Edits to a minibinder against a Gemmiger gamma-glutamylcyclotransferase family protein

The binder covered a mostly helical surface of a gamma-glutamylcyclotransferase family protein from Gemmiger, where aromatic and aliphatic side chains lay among charged ones. All structures and binding effects here were model predictions, and experiments might show otherwise.

Target sequence: MMTTNLYLAYGSNLNLSQMHYRCPTAKVVGYTYLPDRKLVFRGSSMGSYLTLDEAPGAYPGVPCGVFEITERDLMFLDLYEGYPRFYRRGTVPVDHIWDVRTRQELSLPCGKMAMVYLMRSGHDLGQPAESYWQTCKQGYTDFGFDPQFLERARLDSQPQ

Starting binder, 64 residues: MSHELMDELRDFLMNSDGLSIEEKKKHIKDIAKKYEIEYGIDKESIEYILSKVYKYVENPKEYE

The binder's first and third helices and its C-terminal loop faced the target. Each variant was made from, and compared with, the best design so far, initially the starting binder. Edits always refer to binder residues.

The first variant was L13F/I49M/Y56W. L13 had rested on target F76, I49 had grazed target L79, and Y56 had lain against target R72 and M75. Predicted binding was much weaker, and no reliable complex emerged. All three side chains grew, so crowding was a possible cause.

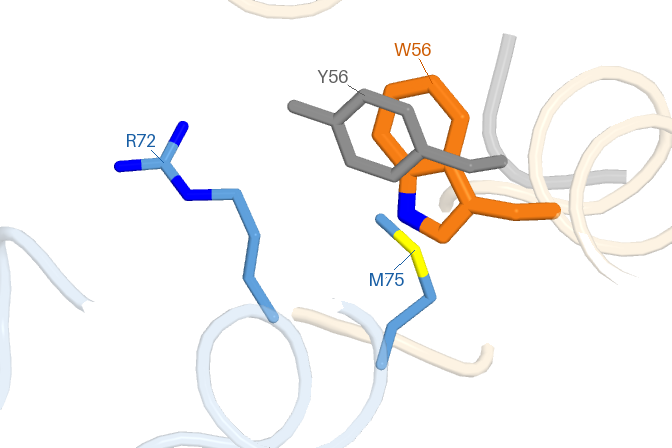
Y56W beside target R72 and M75, with the old side chain gray, the new one orange and target residues blue. The close-ups each come from a single predicted structure, whose polar contacts are dashed; the description keeps to bonds found in a majority of the models.

In H3E/M6V/E64Q, the old H3 had touched target Y80, M6 had touched target L79 and Y80, and E64 had no lasting contact. This variant ranked better and was carried forward. E3 added a salt bridge to target R22 while staying against Y80, V6 kept the methionine's partners, and Q64 brushed target T70 and E71. Binder D7 traded backbone hydrogen bonds for packing on target Y80. The charge pair may have helped, but no edit was isolated.

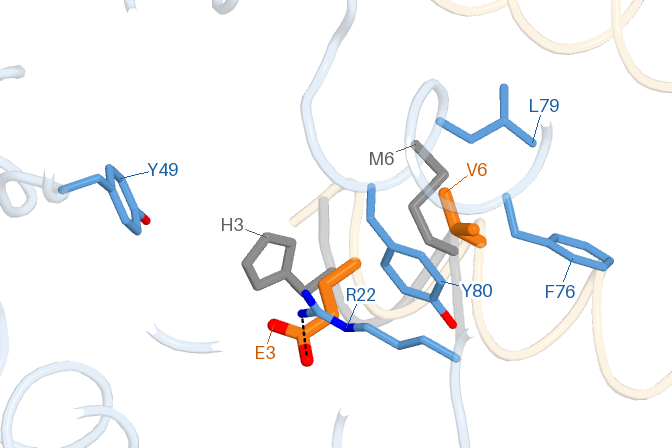
M6V and H3E with target R22, Y49, F76, L79 and Y80.

R10I/K52V/Q64H altered R10, which had hydrogen-bonded to the backbone of target Y21 and packed against target Y21, R22 and F76. K52 had touched target L79, and Q64 had only skimmed the target. The variant came out far behind in the prediction, without a dependable pose. Isoleucine cannot supply arginine's side-chain hydrogen bond, which was one possible cause.

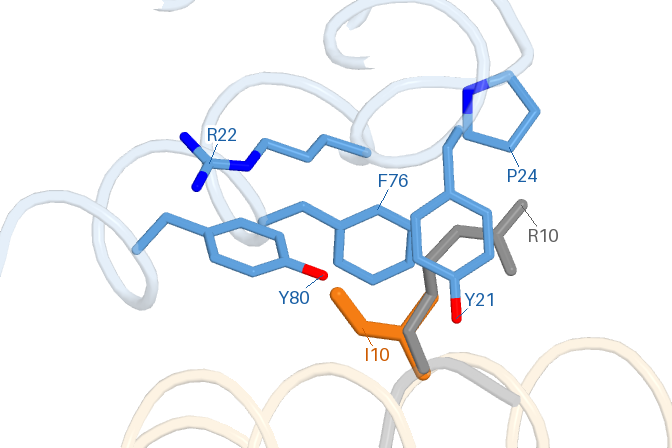
R10I with target Y21, R22, P24, F76 and Y80.

The single edit K52I replaced a lysine that lay on target L79, near the like charge of target R89. Predicted binding was improved, and the edit was kept. I52 packed against both M75 and L79 of the target, although binder D42 lost a salt bridge to target R85. Isoleucine probably suited this hydrophobic patch while also removing the repulsion.

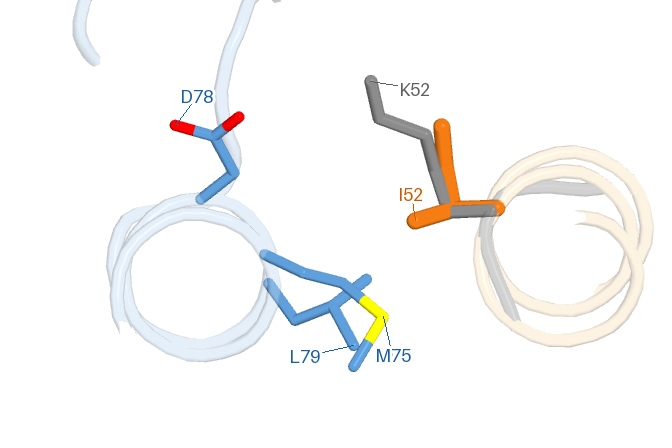
K52I with target M75, D78 and L79.

E3Q/S45K/Y56R changed the salt bridge from E3 to target R22, the hydrogen bond from S45 to target R85, and the packing of Y56 on target R72 and M75. It ranked far worse, and the binder could not be placed reliably. Two new positive charges at positions facing target arginines may have been unfavorable.

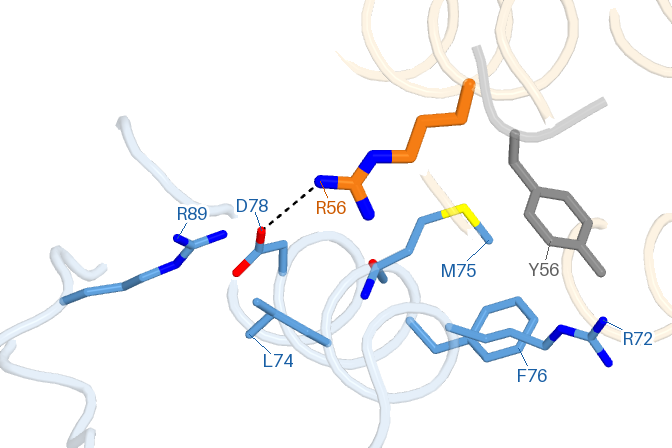
Y56R with target R72, L74, M75, F76, D78 and R89.

In D7L/R10M/D11E/Y56R, the old D7, R10 and D11 had all touched target Y21. D7 had hydrogen-bonded to target Y80 and the other two to Y21, while Y56 had covered target R72 and M75. Predicted binding was greatly reduced, with no trustworthy pose. Several polar contacts and an aromatic ring were disturbed together, so their effects could not be separated.

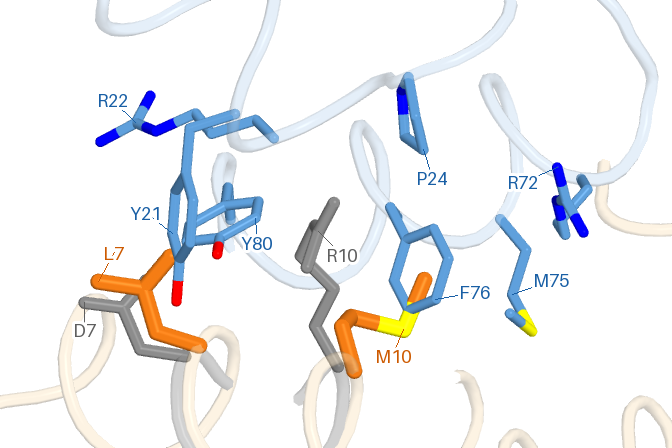
R10M and D7L, laid onto the earlier design's pose, with target Y21, R22, P24, R72, M75, F76 and Y80.

L13N/I52V replaced L13, which had touched target F76, and I52, which had touched target M75 and L79. The pair was expected to reduce affinity sharply. Both new residues kept those partners, but binder M14 lost contact with target R72 and F76. A polar residue and a shorter one may have loosened the hydrophobic packing.

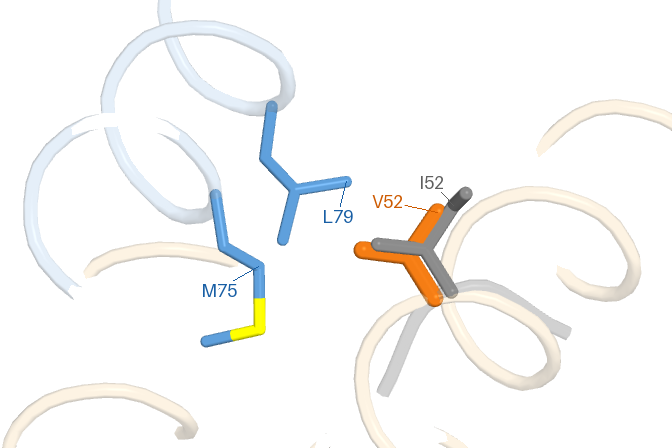
I52V with target M75 and L79.

R10Y/L13D/E44Q involved R10, bonded to the backbone of target Y21, along with L13 on target F76 and E44, salt-bridged to target R85. The prediction put this variant far behind and gave no credible complex. Placing a carboxylate by the F76 ring while removing the arginine and a charge pair could have contributed.

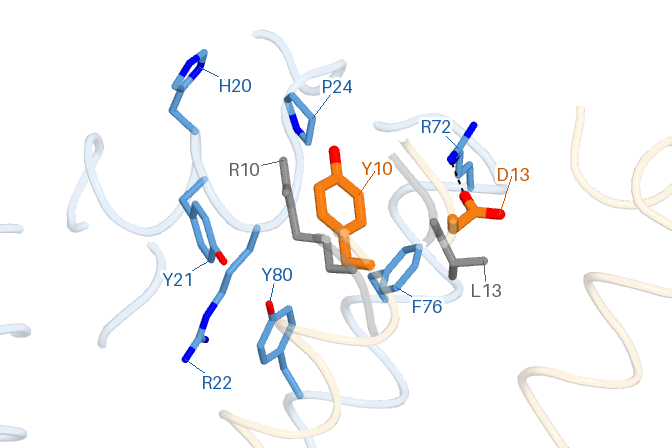
R10Y and L13D with target H20, Y21, R22, P24, R72, F76 and Y80.

Before R10M/Y48A/I49V, R10 had spanned target Y21, R22, P24 and F76. Y48 had packed on target Y83 and P84 and hydrogen-bonded to the Y83 backbone, and I49 had touched target L79. Predicted binding was weaker. M10 reached only Y21 and F76, without a hydrogen bond, A48 made no lasting contact, and V49 stayed on L79. Binder D11 also lost target Y21. New contacts from binder D42 and V53 apparently did not compensate.

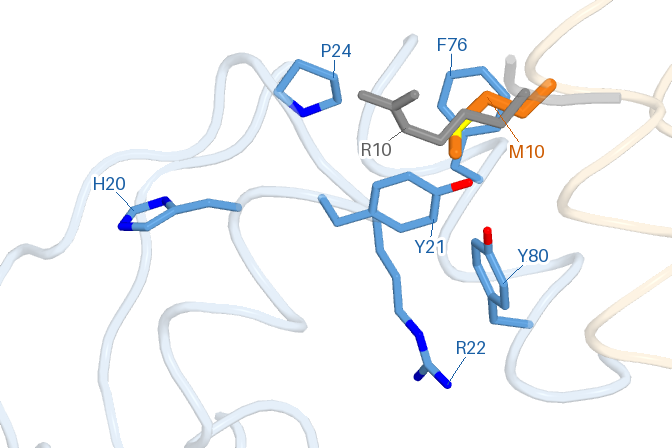
R10M with target H20, Y21, R22, P24, F76 and Y80.

R10V/M14Q/Y63Q paired another replacement of the arginine on target Y21 with edits to two neighbors of target R72. M14 had also touched target F76, while Y63 had touched target E71 and M75 and shared a backbone hydrogen bond with R72. The variant ranked far worse, and its placement was uncertain. Smaller or more polar side chains probably covered this surface poorly.

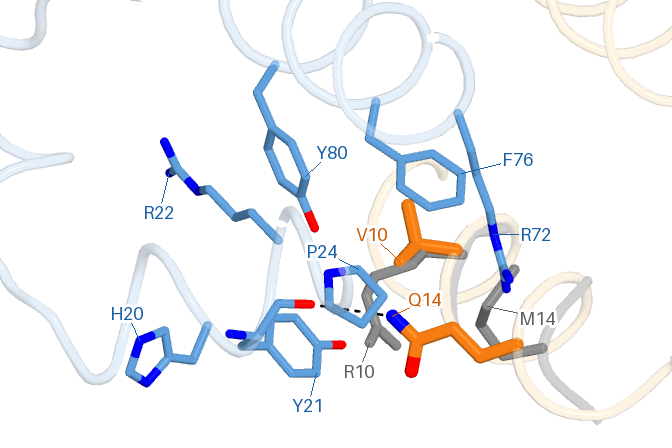
R10V and M14Q with target H20, Y21, R22, P24, R72, F76 and Y80.

In E3K/D11F/E44K/Y56K, the old E3 and E44 had formed salt bridges with target R22 and R85, D11 had hydrogen-bonded to target Y21, and Y56 had lain on target R72 and M75. Predicted binding was far weaker, and no convincing pose was found. Each lysine occupied a position that had faced a target arginine, suggesting repulsion.

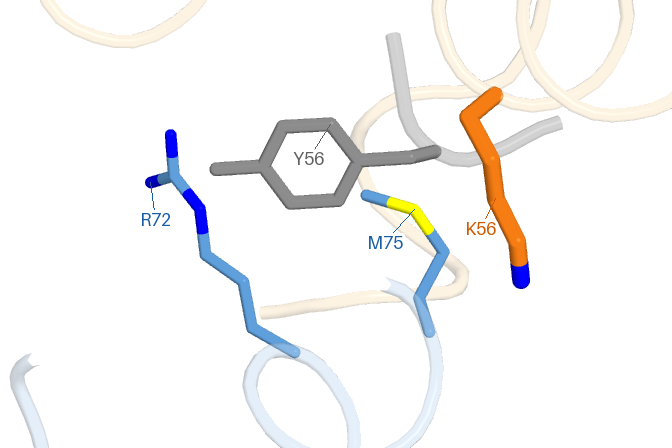
Y56K with target R72 and M75.

M14L/Y48D replaced the methionine on target R72 and F76 and the tyrosine on target Y83 and P84. It came out ahead in the prediction and became the best design so far. L14 kept both partners, and D48 formed a salt bridge with target R85. Binder V53 gained contact with target L79, while binder D11, L13 and Y63 each lost an interaction. The new charge pair may have outweighed these losses, though the leucine could also have contributed.

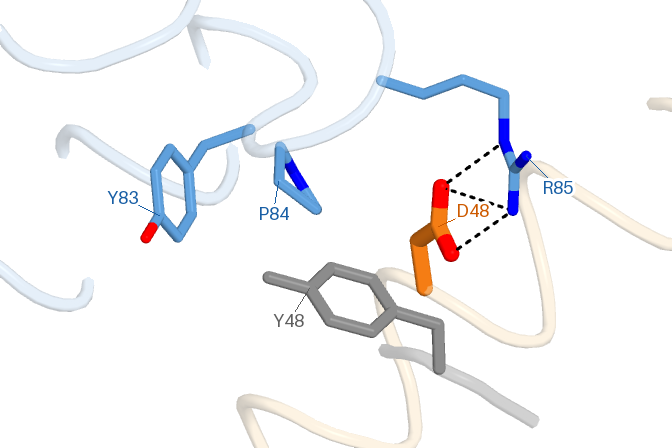
Y48D with target Y83, P84 and R85.

S2Y/K26Q/I37T/E62N changed three residues with no lasting target contact, plus E62, which had grazed target E71. The set was expected to enhance affinity and was retained. Y2 hydrogen-bonded to the backbone of target L79, and binder Y63 regained its backbone bond with target R72. Q26 and T37 stayed off the interface, and N62 still only brushed E71. The tyrosine's reach or the removal of an acid near E71 may have helped.

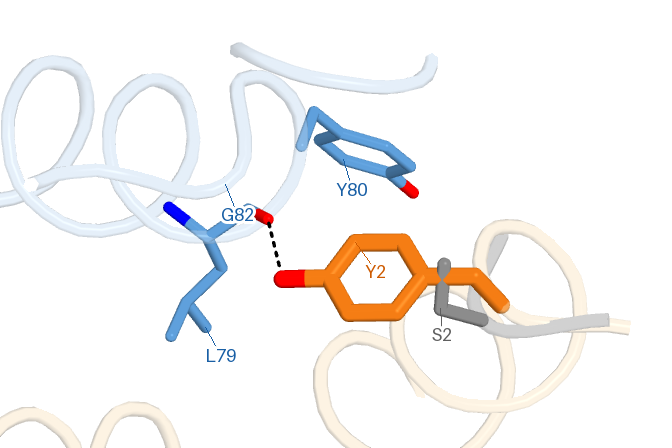
S2Y with target L79, Y80 and G82.

E3Q was then tested alone, at the residue that paired with target R22 and touched target Y80. Predicted binding was essentially unchanged, and E3 was kept. Q3 hydrogen-bonded to R22 and remained against Y80, so a neutral polar partner appeared sufficient. This suggested that the lysine and arginine edits had been more responsible for the E3Q/S45K/Y56R result.

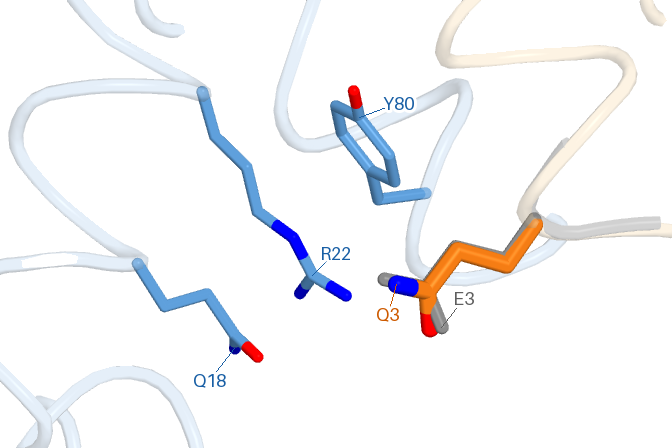
E3Q with target Q18, R22 and Y80.

In R10F/Y63E, the old R10 had bonded to the backbones of target Y21 and R22 and packed on both, as well as on target F76 and Y80. Y63 had covered target E71, R72 and M75. Predicted binding was much reduced. F10 kept most of the packing but neither hydrogen bond, E63 had no lasting contact, and binder E3 and D7 lost their packing on target tyrosines. Both ends of the interface seemed to have loosened.

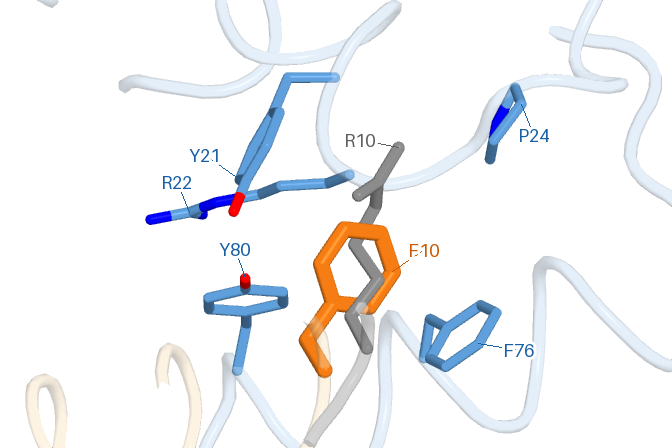
R10F with target Y21, R22, P24, F76 and Y80.

E3D shortened the acid that touched target R22 and Y80. It ranked about the same and was not adopted. D3 kept the salt bridge. Binder residues 3 and 10 no longer packed on target Y80, but binder Y2 now did, which may have offset the loss.

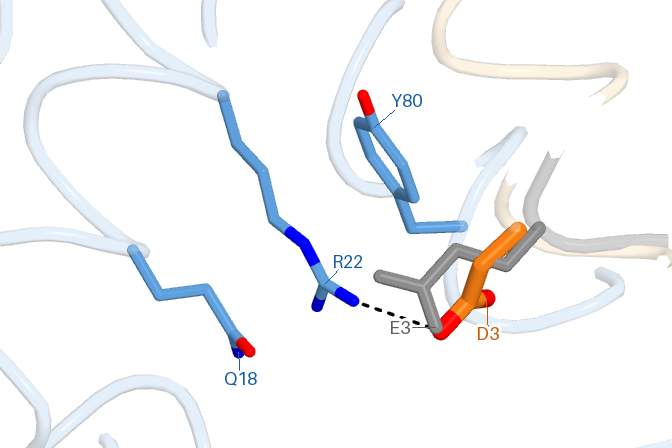
E3D with target Q18, R22 and Y80.

Y56V, also a single edit, replaced the ring lying on target R72 and M75. It was expected to reduce affinity greatly. V56 reached only M75, and binder Y63 lost its backbone bond to R72. Tyrosine probably both covered the arginine and supported the neighboring binder loop, a role that might also explain why other variants replacing it ranked poorly.

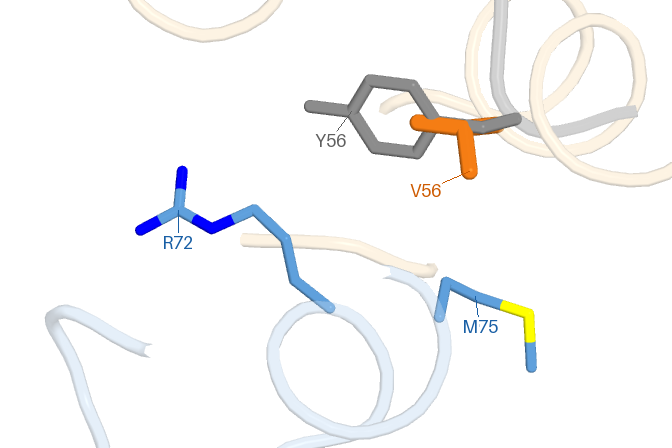
Y56V with target R72 and M75.

L14F/I52T altered the leucine on target R72 and F76 and the isoleucine on target M75 and L79. The variant came out behind in the prediction. F14 kept its partners and added target P24, and T52 still touched M75 and L79. Binder L13 regained target F76, while binder R10 and D48 lost packing on target Y80 and P84, respectively. The contacts gave no clear explanation, although threonine's hydroxyl may have suited the hydrophobic patch poorly.

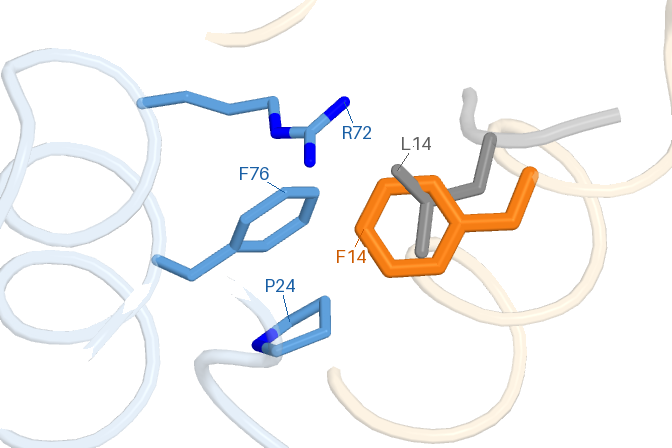
L14F with target P24, R72 and F76.

The best design overall combined H3E/M6V/E64Q, K52I, M14L/Y48D and S2Y/K26Q/I37T/E62N. It ranked far better than the starting binder, and its interface was predicted with confidence.

Final binder: MYEELVDELRDFLLNSDGLSIEEKKQHIKDIAKKYETEYGIDKESIEDILSIVYKYVENPKNYQ

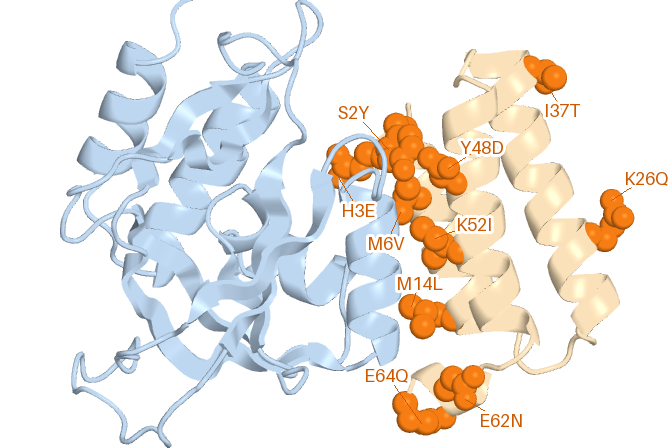
The whole final complex, with the target pale blue, the binder pale orange and side chains that differ from the start as orange spheres.

The predictions favored hydrophobic cover of target M75, F76, L79 and Y80, supplied by binder V6, L14, I49, I52 and V53. Single edits most clearly supported isoleucine over lysine at binder position 52 and tyrosine over valine at 56, with Y56 and Y63 together covering target R72 and M75. Binder R10 combined broad packing with hydrogen bonds to the target backbone, flanked by D7 and D11 at target Y80 and Y21. Every variant replacing R10 ranked worse, although each carried other edits.

At the edges, the favored design placed binder D48 against target R85 and Y2 by the backbone of target L79. Binder position 3, facing target R22, accepted glutamate, aspartate or glutamine about equally. Mostly on the evidence of combined edits, the predictions disfavored new positive charges facing target arginines, polar residues at binder position 13, valine or threonine at 52, and loss of the tyrosine at 56 or 63.